# A nanobody against a peptidoglycan-binding lysin domain, swap by swap

The target was a peptidoglycan-binding lysin domain protein from Bacillota, possibly a single domain of it: MSMLSFRKFPFKHSVPCPSGIYWEVSPGDTLYLIAKKLNIPLKKLLAANPDVDPRNLQIGSKICIPKVD

The starting binder was a 124-residue nanobody: QVQLQESGGGLVQAGGSLRLSCATSTHISSIKAMAWFRQAPGKEREFVAVLYVEDDVTDYANSVKNRFTISRDNAKNTVYLQMNSLKPEDTAVYYCAANKNDRNHFRAGNYDNWGQGTQVTVSS

Structure prediction before any mutation:
């Protein structure tokens, strides 16, 4: 193991969630269902999470909840 | 209850294109999601594409992404599947499906309304 191998997550291109509010993915969640539960436009939820694959949500991962107004 | 009728299937050579149509008995705005599934002989029905009606958002199976496009014409109460760059493995009966409820729309078992299907055959 090299001394330069301390990274556990690639985060060079991570954008912080502006609201600071996250939804933790549970079994059965889809971005569509999360958006409906939170009463937010699906397009806004997708735009806030550009690196998330809607077809492959990882249980326990975090979805940035955008500010709506 | 939504009645669905597919059309536009047929025989096409590999690399060709087809456009499938799905006519609905109700206004599309009353539907939460419209989807296409397909079933090849001896296989289970598999997800192809979904259109979330209110949001006008689409998603696709990886095997068809960038080749197939789902779209709609509200005035005609019709949803389309444009299929480009067709391959022999796209050969299947294609089914249109509709949900009036919020559900996981990637699973065939979550759809209440189905068309009769239209055959697409892609020759090599």
């Amino acid at each position: 193991m090299s001394m330069l191998s301390f990274r556990k997550f690639p985060f060079k291109h991570s954008v912080p969630c502006p609201s600071g509010i996250y939804w933790e993915v549970s079994p059965g969640d889809t971005l569509y269902l999360i958006a409906k539960k939170l009463n937010i436009p699906l397009k806004k939820l997708l735009a806030a999470n550009p690196d998330v694959d809607p077809r492959n949500l990882q249980i326990g991962s975090k979805i940035c909840i955008p500010k709506v107004d | 209850q939504v009645q669905l009728q597919e059309s536009g299937g047929g025989l096409v050579q590999a690399g060709g294109s087809l456009r499938l149509s799905c006519a609905t008995s109700t206004h599309i705005s009353s539907i939460k999601a419209m989807a296409w599934f397909r079933q090849a002989p001896g296989k289970e029905r598999e997800f192809v594409a979904v259109l979330y009606v209110e949001d006008d958002v689409t998603d696709y199976a990886n095997s068809v992404k960038n080749r197939f496009t789902i779209s709609r014409d509200n005035a005609k109460n019709t949803v389309y599947l444009q299929m480009n760059s067709l391959k022999p493995e796209d050969t299947a009966v294609y089914y249109c499906a509709a949900n009036k409820n919020d559900r996981n729309h990637f699973r065939a078992g979550n759809y209440d309304n189905w068309g009769q299907g239209t055959q697409v055959t892609v020759s090599s």

The site on the target comprised Tyr32, Leu33, Lys36, Leu42, Lys43 and Leu46 in helices, and Thr30, Asp53, Pro54 and Arg55 in loops. Numbering runs sequentially along each chain and follows no antibody scheme.

All structures, and all judgments of stronger or weaker binding, were computed rather than measured. Each variant was compared with its parent, the best design up to that point.

## The binder's CDR2 and CDR3 loops

At first pass, D102N in CDR3 was predicted to hurt binding. The swap replaced a negative charge with a similarly sized amide. Neither this variant nor the starting design could be placed reliably on the target, so contacts offered no explanation.

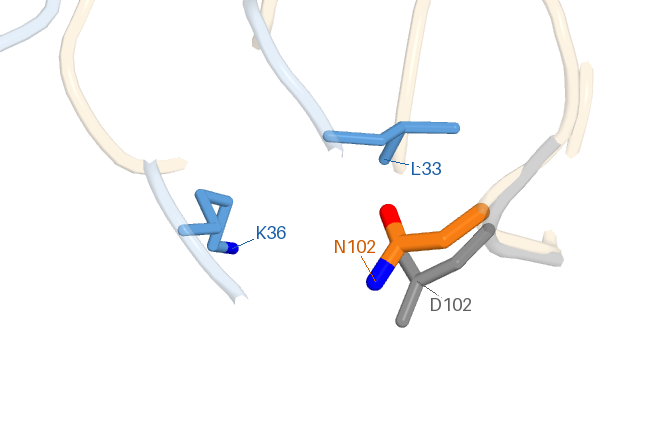
D102N near target Leu33 and Lys36, with the parent laid onto the variant's pose (old side chain gray, new one orange, target residues blue). Only one of the repeated predictions is pictured each time, with dashes for its possible hydrogen bonds; only those that persist from model to model count as bonds in the text.

What Y52S+D102E did to predicted binding was reduce it. CDR2 lost an aromatic ring while the CDR3 acid grew by one carbon. The pose remained uncertain, and the two effects could not be separated.

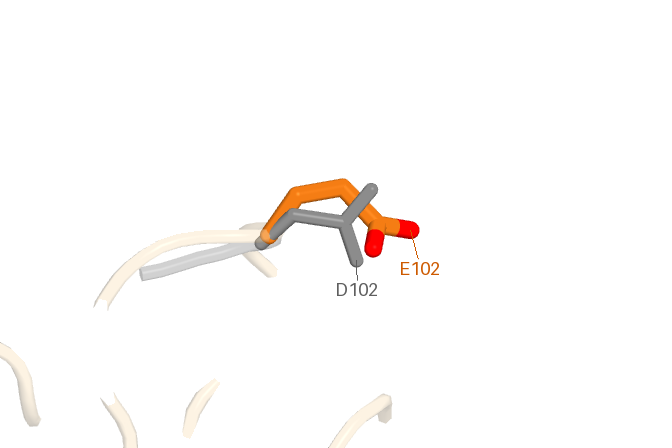
D102E, with the parent laid onto the variant's pose and no target residue near enough to draw.

Bearing E54R+D59N, the binder was expected to bind less strongly. One CDR2 charge was reversed and another neutralized, making the loop more positive, and no dependable pose emerged.

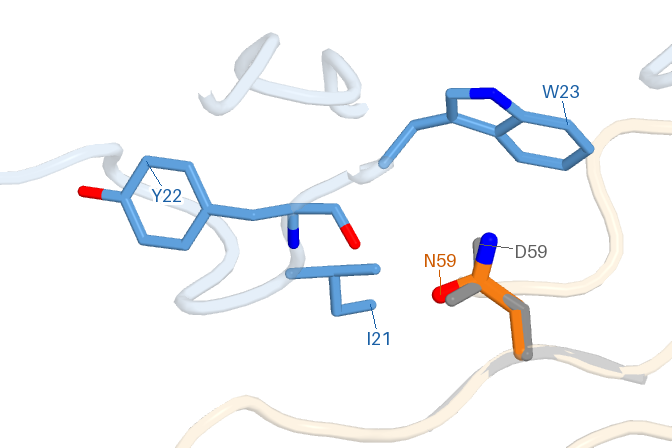
D59N near target Ile21, Tyr22 and Trp23, with the parent laid onto the variant's pose.

The computed effect of Y52F was weaker binding. This CDR2 swap kept the ring and removed only its hydroxyl, whose role could not be read from such uncertain structures.

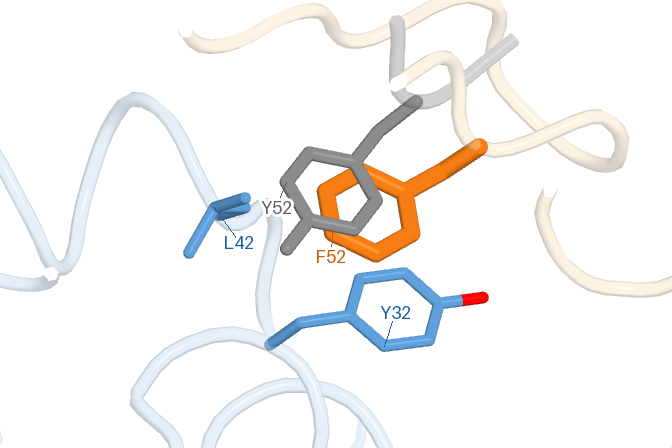
Y52F beside target Tyr32 and Leu42.

Taken alone, D59N was predicted to hurt binding. Replacing this CDR2 acid with an amide was thus unfavorable even without E54R, though there were no trustworthy contacts to say why.

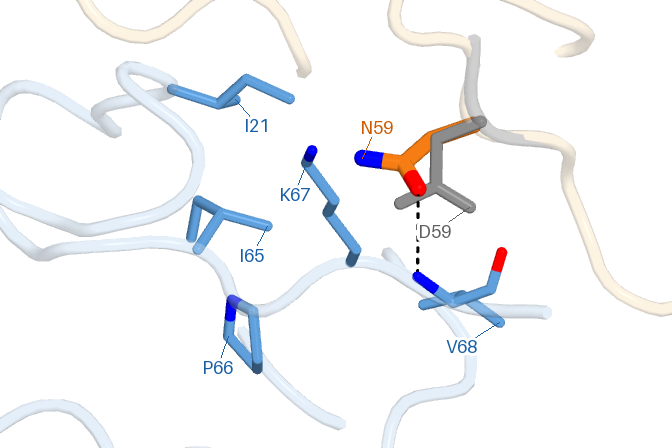
D59N near target Ile21 and Ile65 through Val68, with the parent laid onto the variant's pose.

Relative to the parent, D102L reduced modelled binding. A hydrophobic side chain at this CDR3 position left the pose unresolved, and the starting design remained the parent.

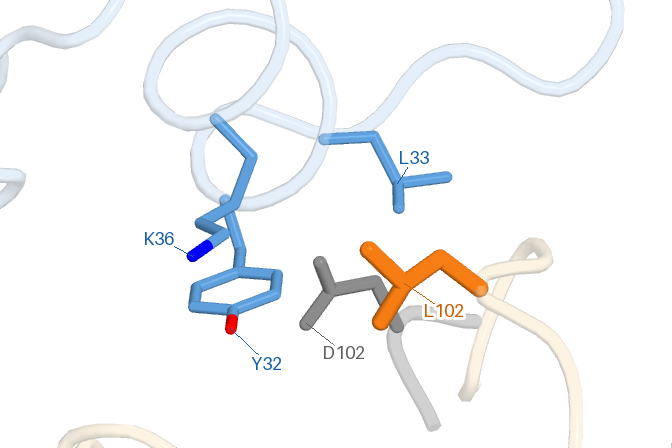
D102L beside target Tyr32, Leu33 and Lys36.

With R103A, the binder was predicted to bind more strongly, and this variant became the parent. It settled into a credible pose, with Ala103 in CDR3 just grazing target Tyr32 and Leu33. Because alanine made so little contact, the benefit probably came from removing arginine, whose bulk or positive charge may have suited the surface near target Lys36 poorly.

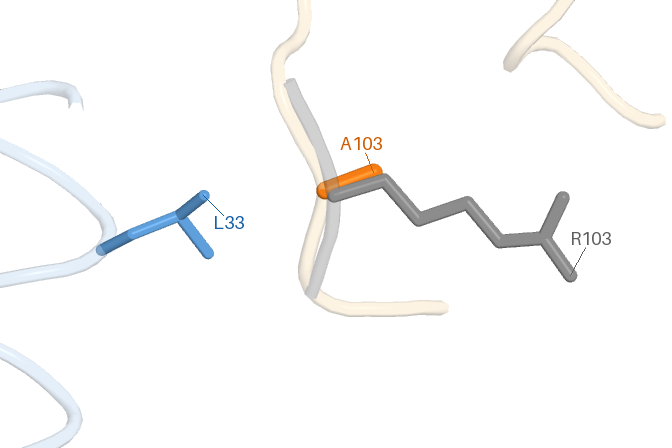
R103A beside target Leu33.

## Around target Tyr32 and Leu42

The expected effect of Y52I+N104Q was much weaker binding. In the parent, binder Tyr52 lay against target Tyr32 and Leu42, and binder Asn104 against target Thr30. The variant lost its reliable pose. Removing the broad ring or lengthening the amide could each have spoiled the fit.

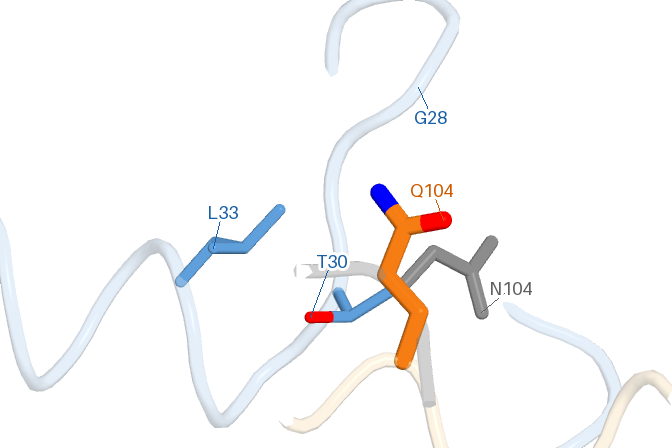
N104Q beside target Gly28, Thr30 and Leu33.

Y52F+V57I was predicted to hurt binding badly. Binder Val57 had nestled against target Leu42, Lys43 and Leu46, sharing that first leucine with binder Tyr52. Both CDR2 swaps were conservative, yet the pose became uncertain. The patch may have had little room for an extra carbon, or the hydroxyl may have mattered, as Y52F alone had suggested.

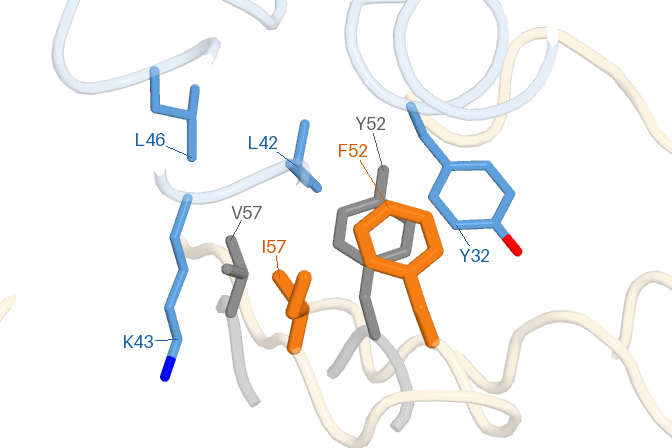
Y52F+V57I with target Tyr32, Leu42, Lys43 and Leu46.

What D59E did to computed binding was reduce it. Binder Asp59 had only brushed target Pro54 and Arg55, whereas the longer Glu59 rested on target Leu42. Binder Tyr52, Asp55 and Val57 all left that leucine; the latter two moved against target Tyr32, with Asp55 forming a hydrogen bond. The new contacts apparently did not repay the lost packing.

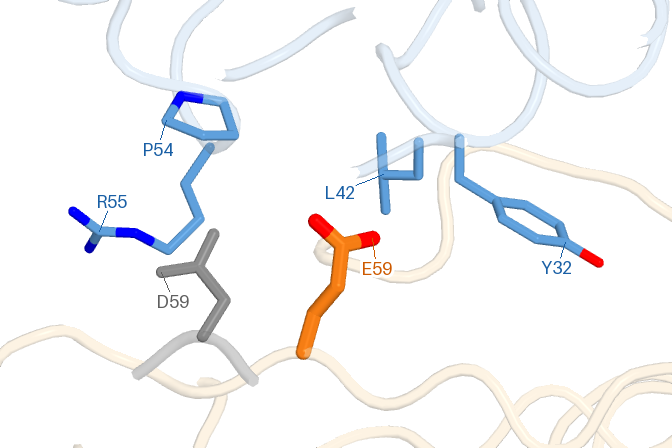
D59E with target Tyr32, Leu42, Pro54 and Arg55.

## The CDR3 rings and target Tyr32

Bearing H105F, the binder was predicted to bind far more strongly, and the swap joined R103A in the parent. Both the old and new rings lay against target Tyr32. Phenylalanine is larger and less polar than histidine, so it plausibly covered the tyrosine better and shed water more cheaply. A contact can improve without changing partners.

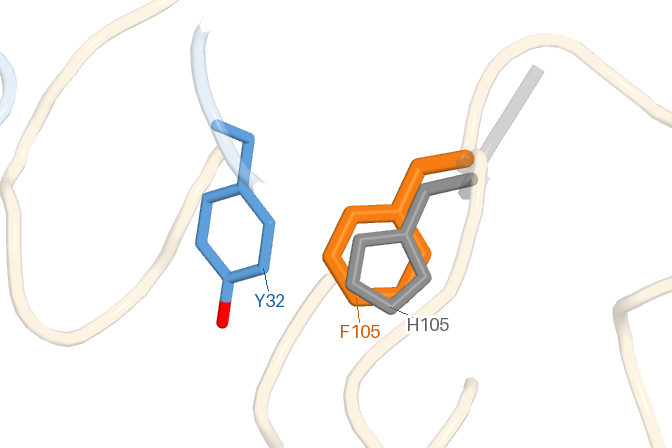
H105F beside target Tyr32.

The modelled effect of F105H+F106Y was much weaker binding. The restored His105 still met target Tyr32, but where binder Phe106 had touched target Pro54 and Arg55, Tyr106 kept only the arginine. Target Lys36 also gained contact with binder Asp102 and came near the like-charged binder Lys32. Undoing H105F could account for much of the loss, leaving the share of F106Y unknown.

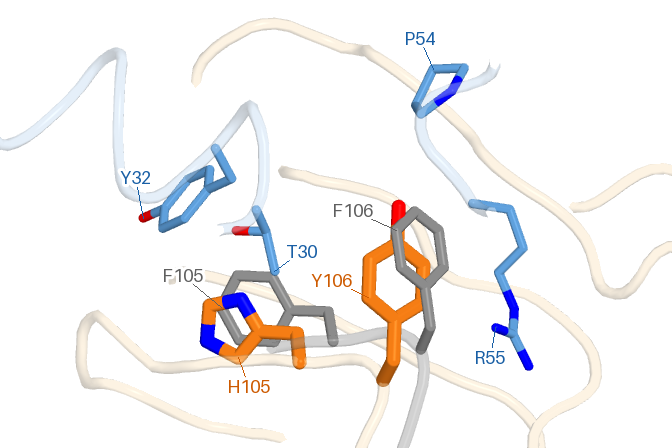
F105H+F106Y with target Thr30, Tyr32, Pro54 and Arg55.

D55L+F105L was predicted to hurt binding severely. Binder Asp55 had rested on target Leu42 and binder Phe105 on target Tyr32, but the variant had no dependable pose. Leucine supplied neither a charge nor a flat ring, and either loss could have been responsible.

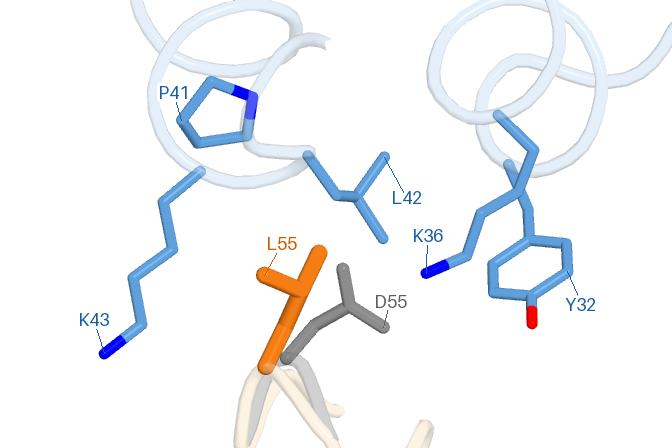
D55L near target Tyr32, Lys36, Pro41, Leu42 and Lys43, with the variant laid onto the parent's pose.

## The acidic stretch of CDR2

Relative to the parent, D56W sharply reduced predicted binding. Binder Asp56 had only skimmed target Lys43, and the bulky tryptophan found no lasting partner. Binder Asp55 left target Leu42, while binder Lys32 approached target Lys36 and binder Asp102 packed against that target lysine.

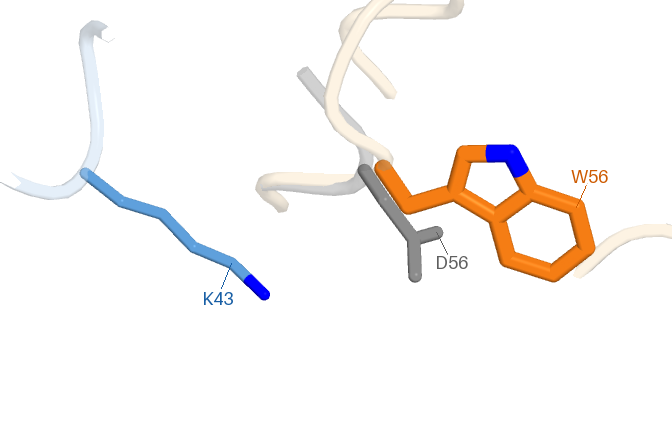
D56W beside target Lys43.

With D56L, the binder was expected to bind far less strongly. Leucine also made no stable contact, and binder Lys32 and Asp102 again drew close to target Lys36. The similar response to two different side chains suggested that losing aspartate was the problem.

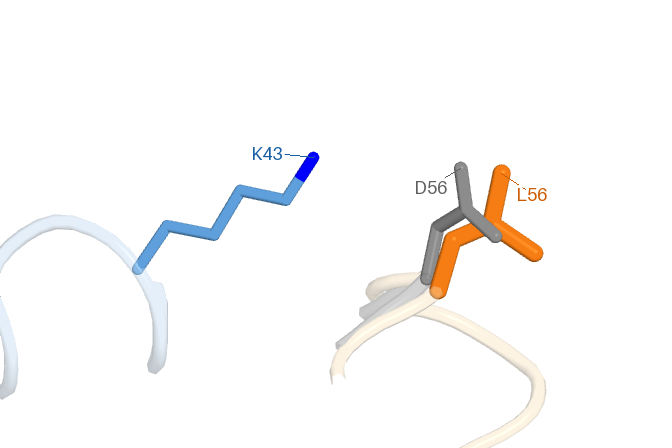
D56L beside target Lys43.

The predicted effect of I31F+D59E was stronger binding, and both swaps entered the parent. Position 31 in CDR1 had no persistent target contact before or after. Binder Glu59 packed against target Pro54, which Asp59 had merely brushed, and binder Asp55 gained a salt bridge to target Lys36. Since D59E alone had been unfavorable earlier, its effect may have depended on Phe31 or Phe105, or I31F may have supplied the gain indirectly.

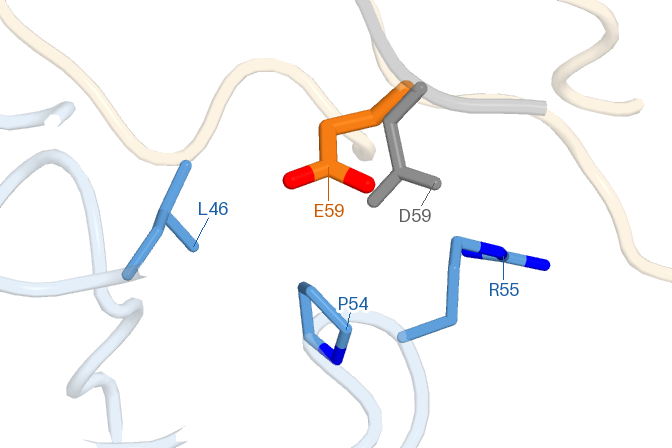
D59E with target Leu46, Pro54 and Arg55.

D56G was computed to hurt binding greatly. The light touch on target Lys43 vanished, binder Asp55 lost both its salt bridge and its packing on target Leu42, and binder Lys32 again neared target Lys36. Glycine has no side chain, so bulk could not explain all three losses at this position. Binder Asp56 more likely maintained the loop's shape or charge balance.

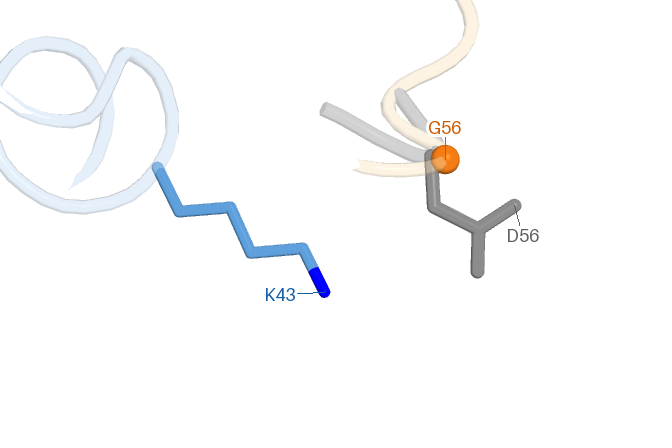
D56G beside target Lys43.

## The polar side chains of CDR3

What D102Y did to modelled binding was reduce it steeply. Binder Asp102 had both hydrogen-bonded to target Tyr32 and packed against it, and with tyrosine there the pose became unreliable. Asparagine, glutamate (with Y52S) and leucine had also lost ground in the starting design, suggesting that a short acid suited this position.

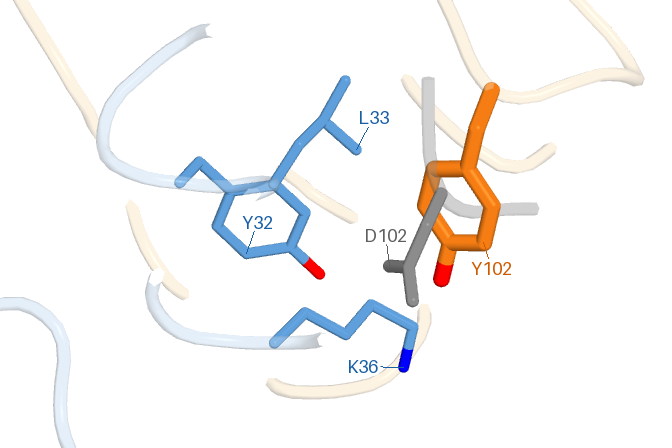
D102Y beside target Tyr32, Leu33 and Lys36.

Bearing N104I, the binder was predicted to bind much less strongly. Isoleucine kept asparagine's contact with target Thr30 and added target Gly28, so the contacts did not explain the loss. Perhaps the small amide supported the shape of CDR3, which would also fit the earlier variant containing N104Q.

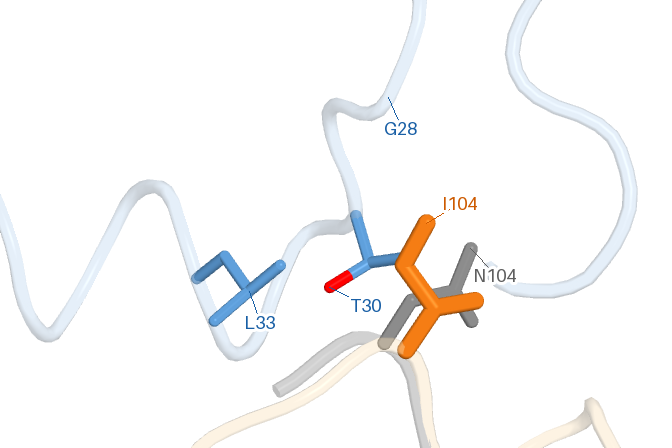
N104I beside target Gly28, Thr30 and Leu33.

## The whole interface

The best design carried I31F+D59E+R103A+H105F: QVQLQESGGGLVQAGGSLRLSCATSTHISSFKAMAWFRQAPGKEREFVAVLYVEDDVTEYANSVKNRFTISRDNAKNTVYLQMNSLKPEDTAVYYCAANKNDANFFRAGNYDNWGQGTQVTVSS

It was predicted to bind far better than the starting nanobody, with a confidently modelled interface.

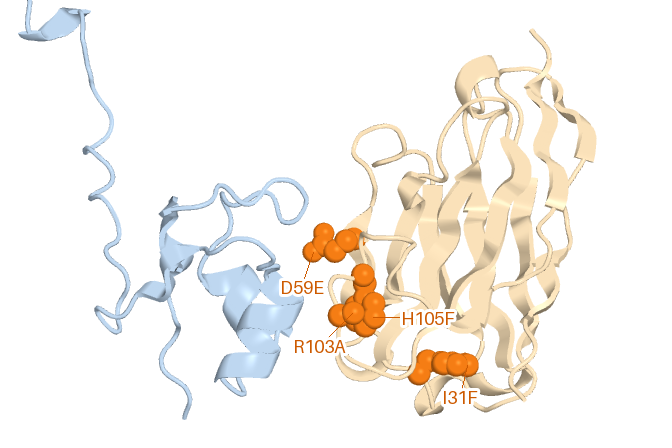
The final complex, with the target pale blue, the binder pale orange and the side chains changed by I31F+D59E+R103A+H105F as orange spheres.

The predictions favored a binder that surrounded target Tyr32 with two aromatic rings, Tyr52 and Phe105, and a short hydrogen-bonding acid, Asp102. In CDR2, Tyr52, Asp55 and the compact Val57 covered target Leu42, while the acids Glu54 and Asp55 formed salt bridges with target Lys36. Along the target's loops, binder Phe106 spanned target Thr30, Pro54 and Arg55, which were also met by binder Asn104, Glu59 and framework Phe47, respectively.

The predictions also favored a small alanine at binder position 103, asparagine at 104 and aspartate at 56, however slight that aspartate's contact. They disfavored arginine at 103, histidine at 105, replacing binder Tyr52 or Asp102, and swaps that pulled CDR2 off target Leu42 or brought binder Lys32 close to target Lys36.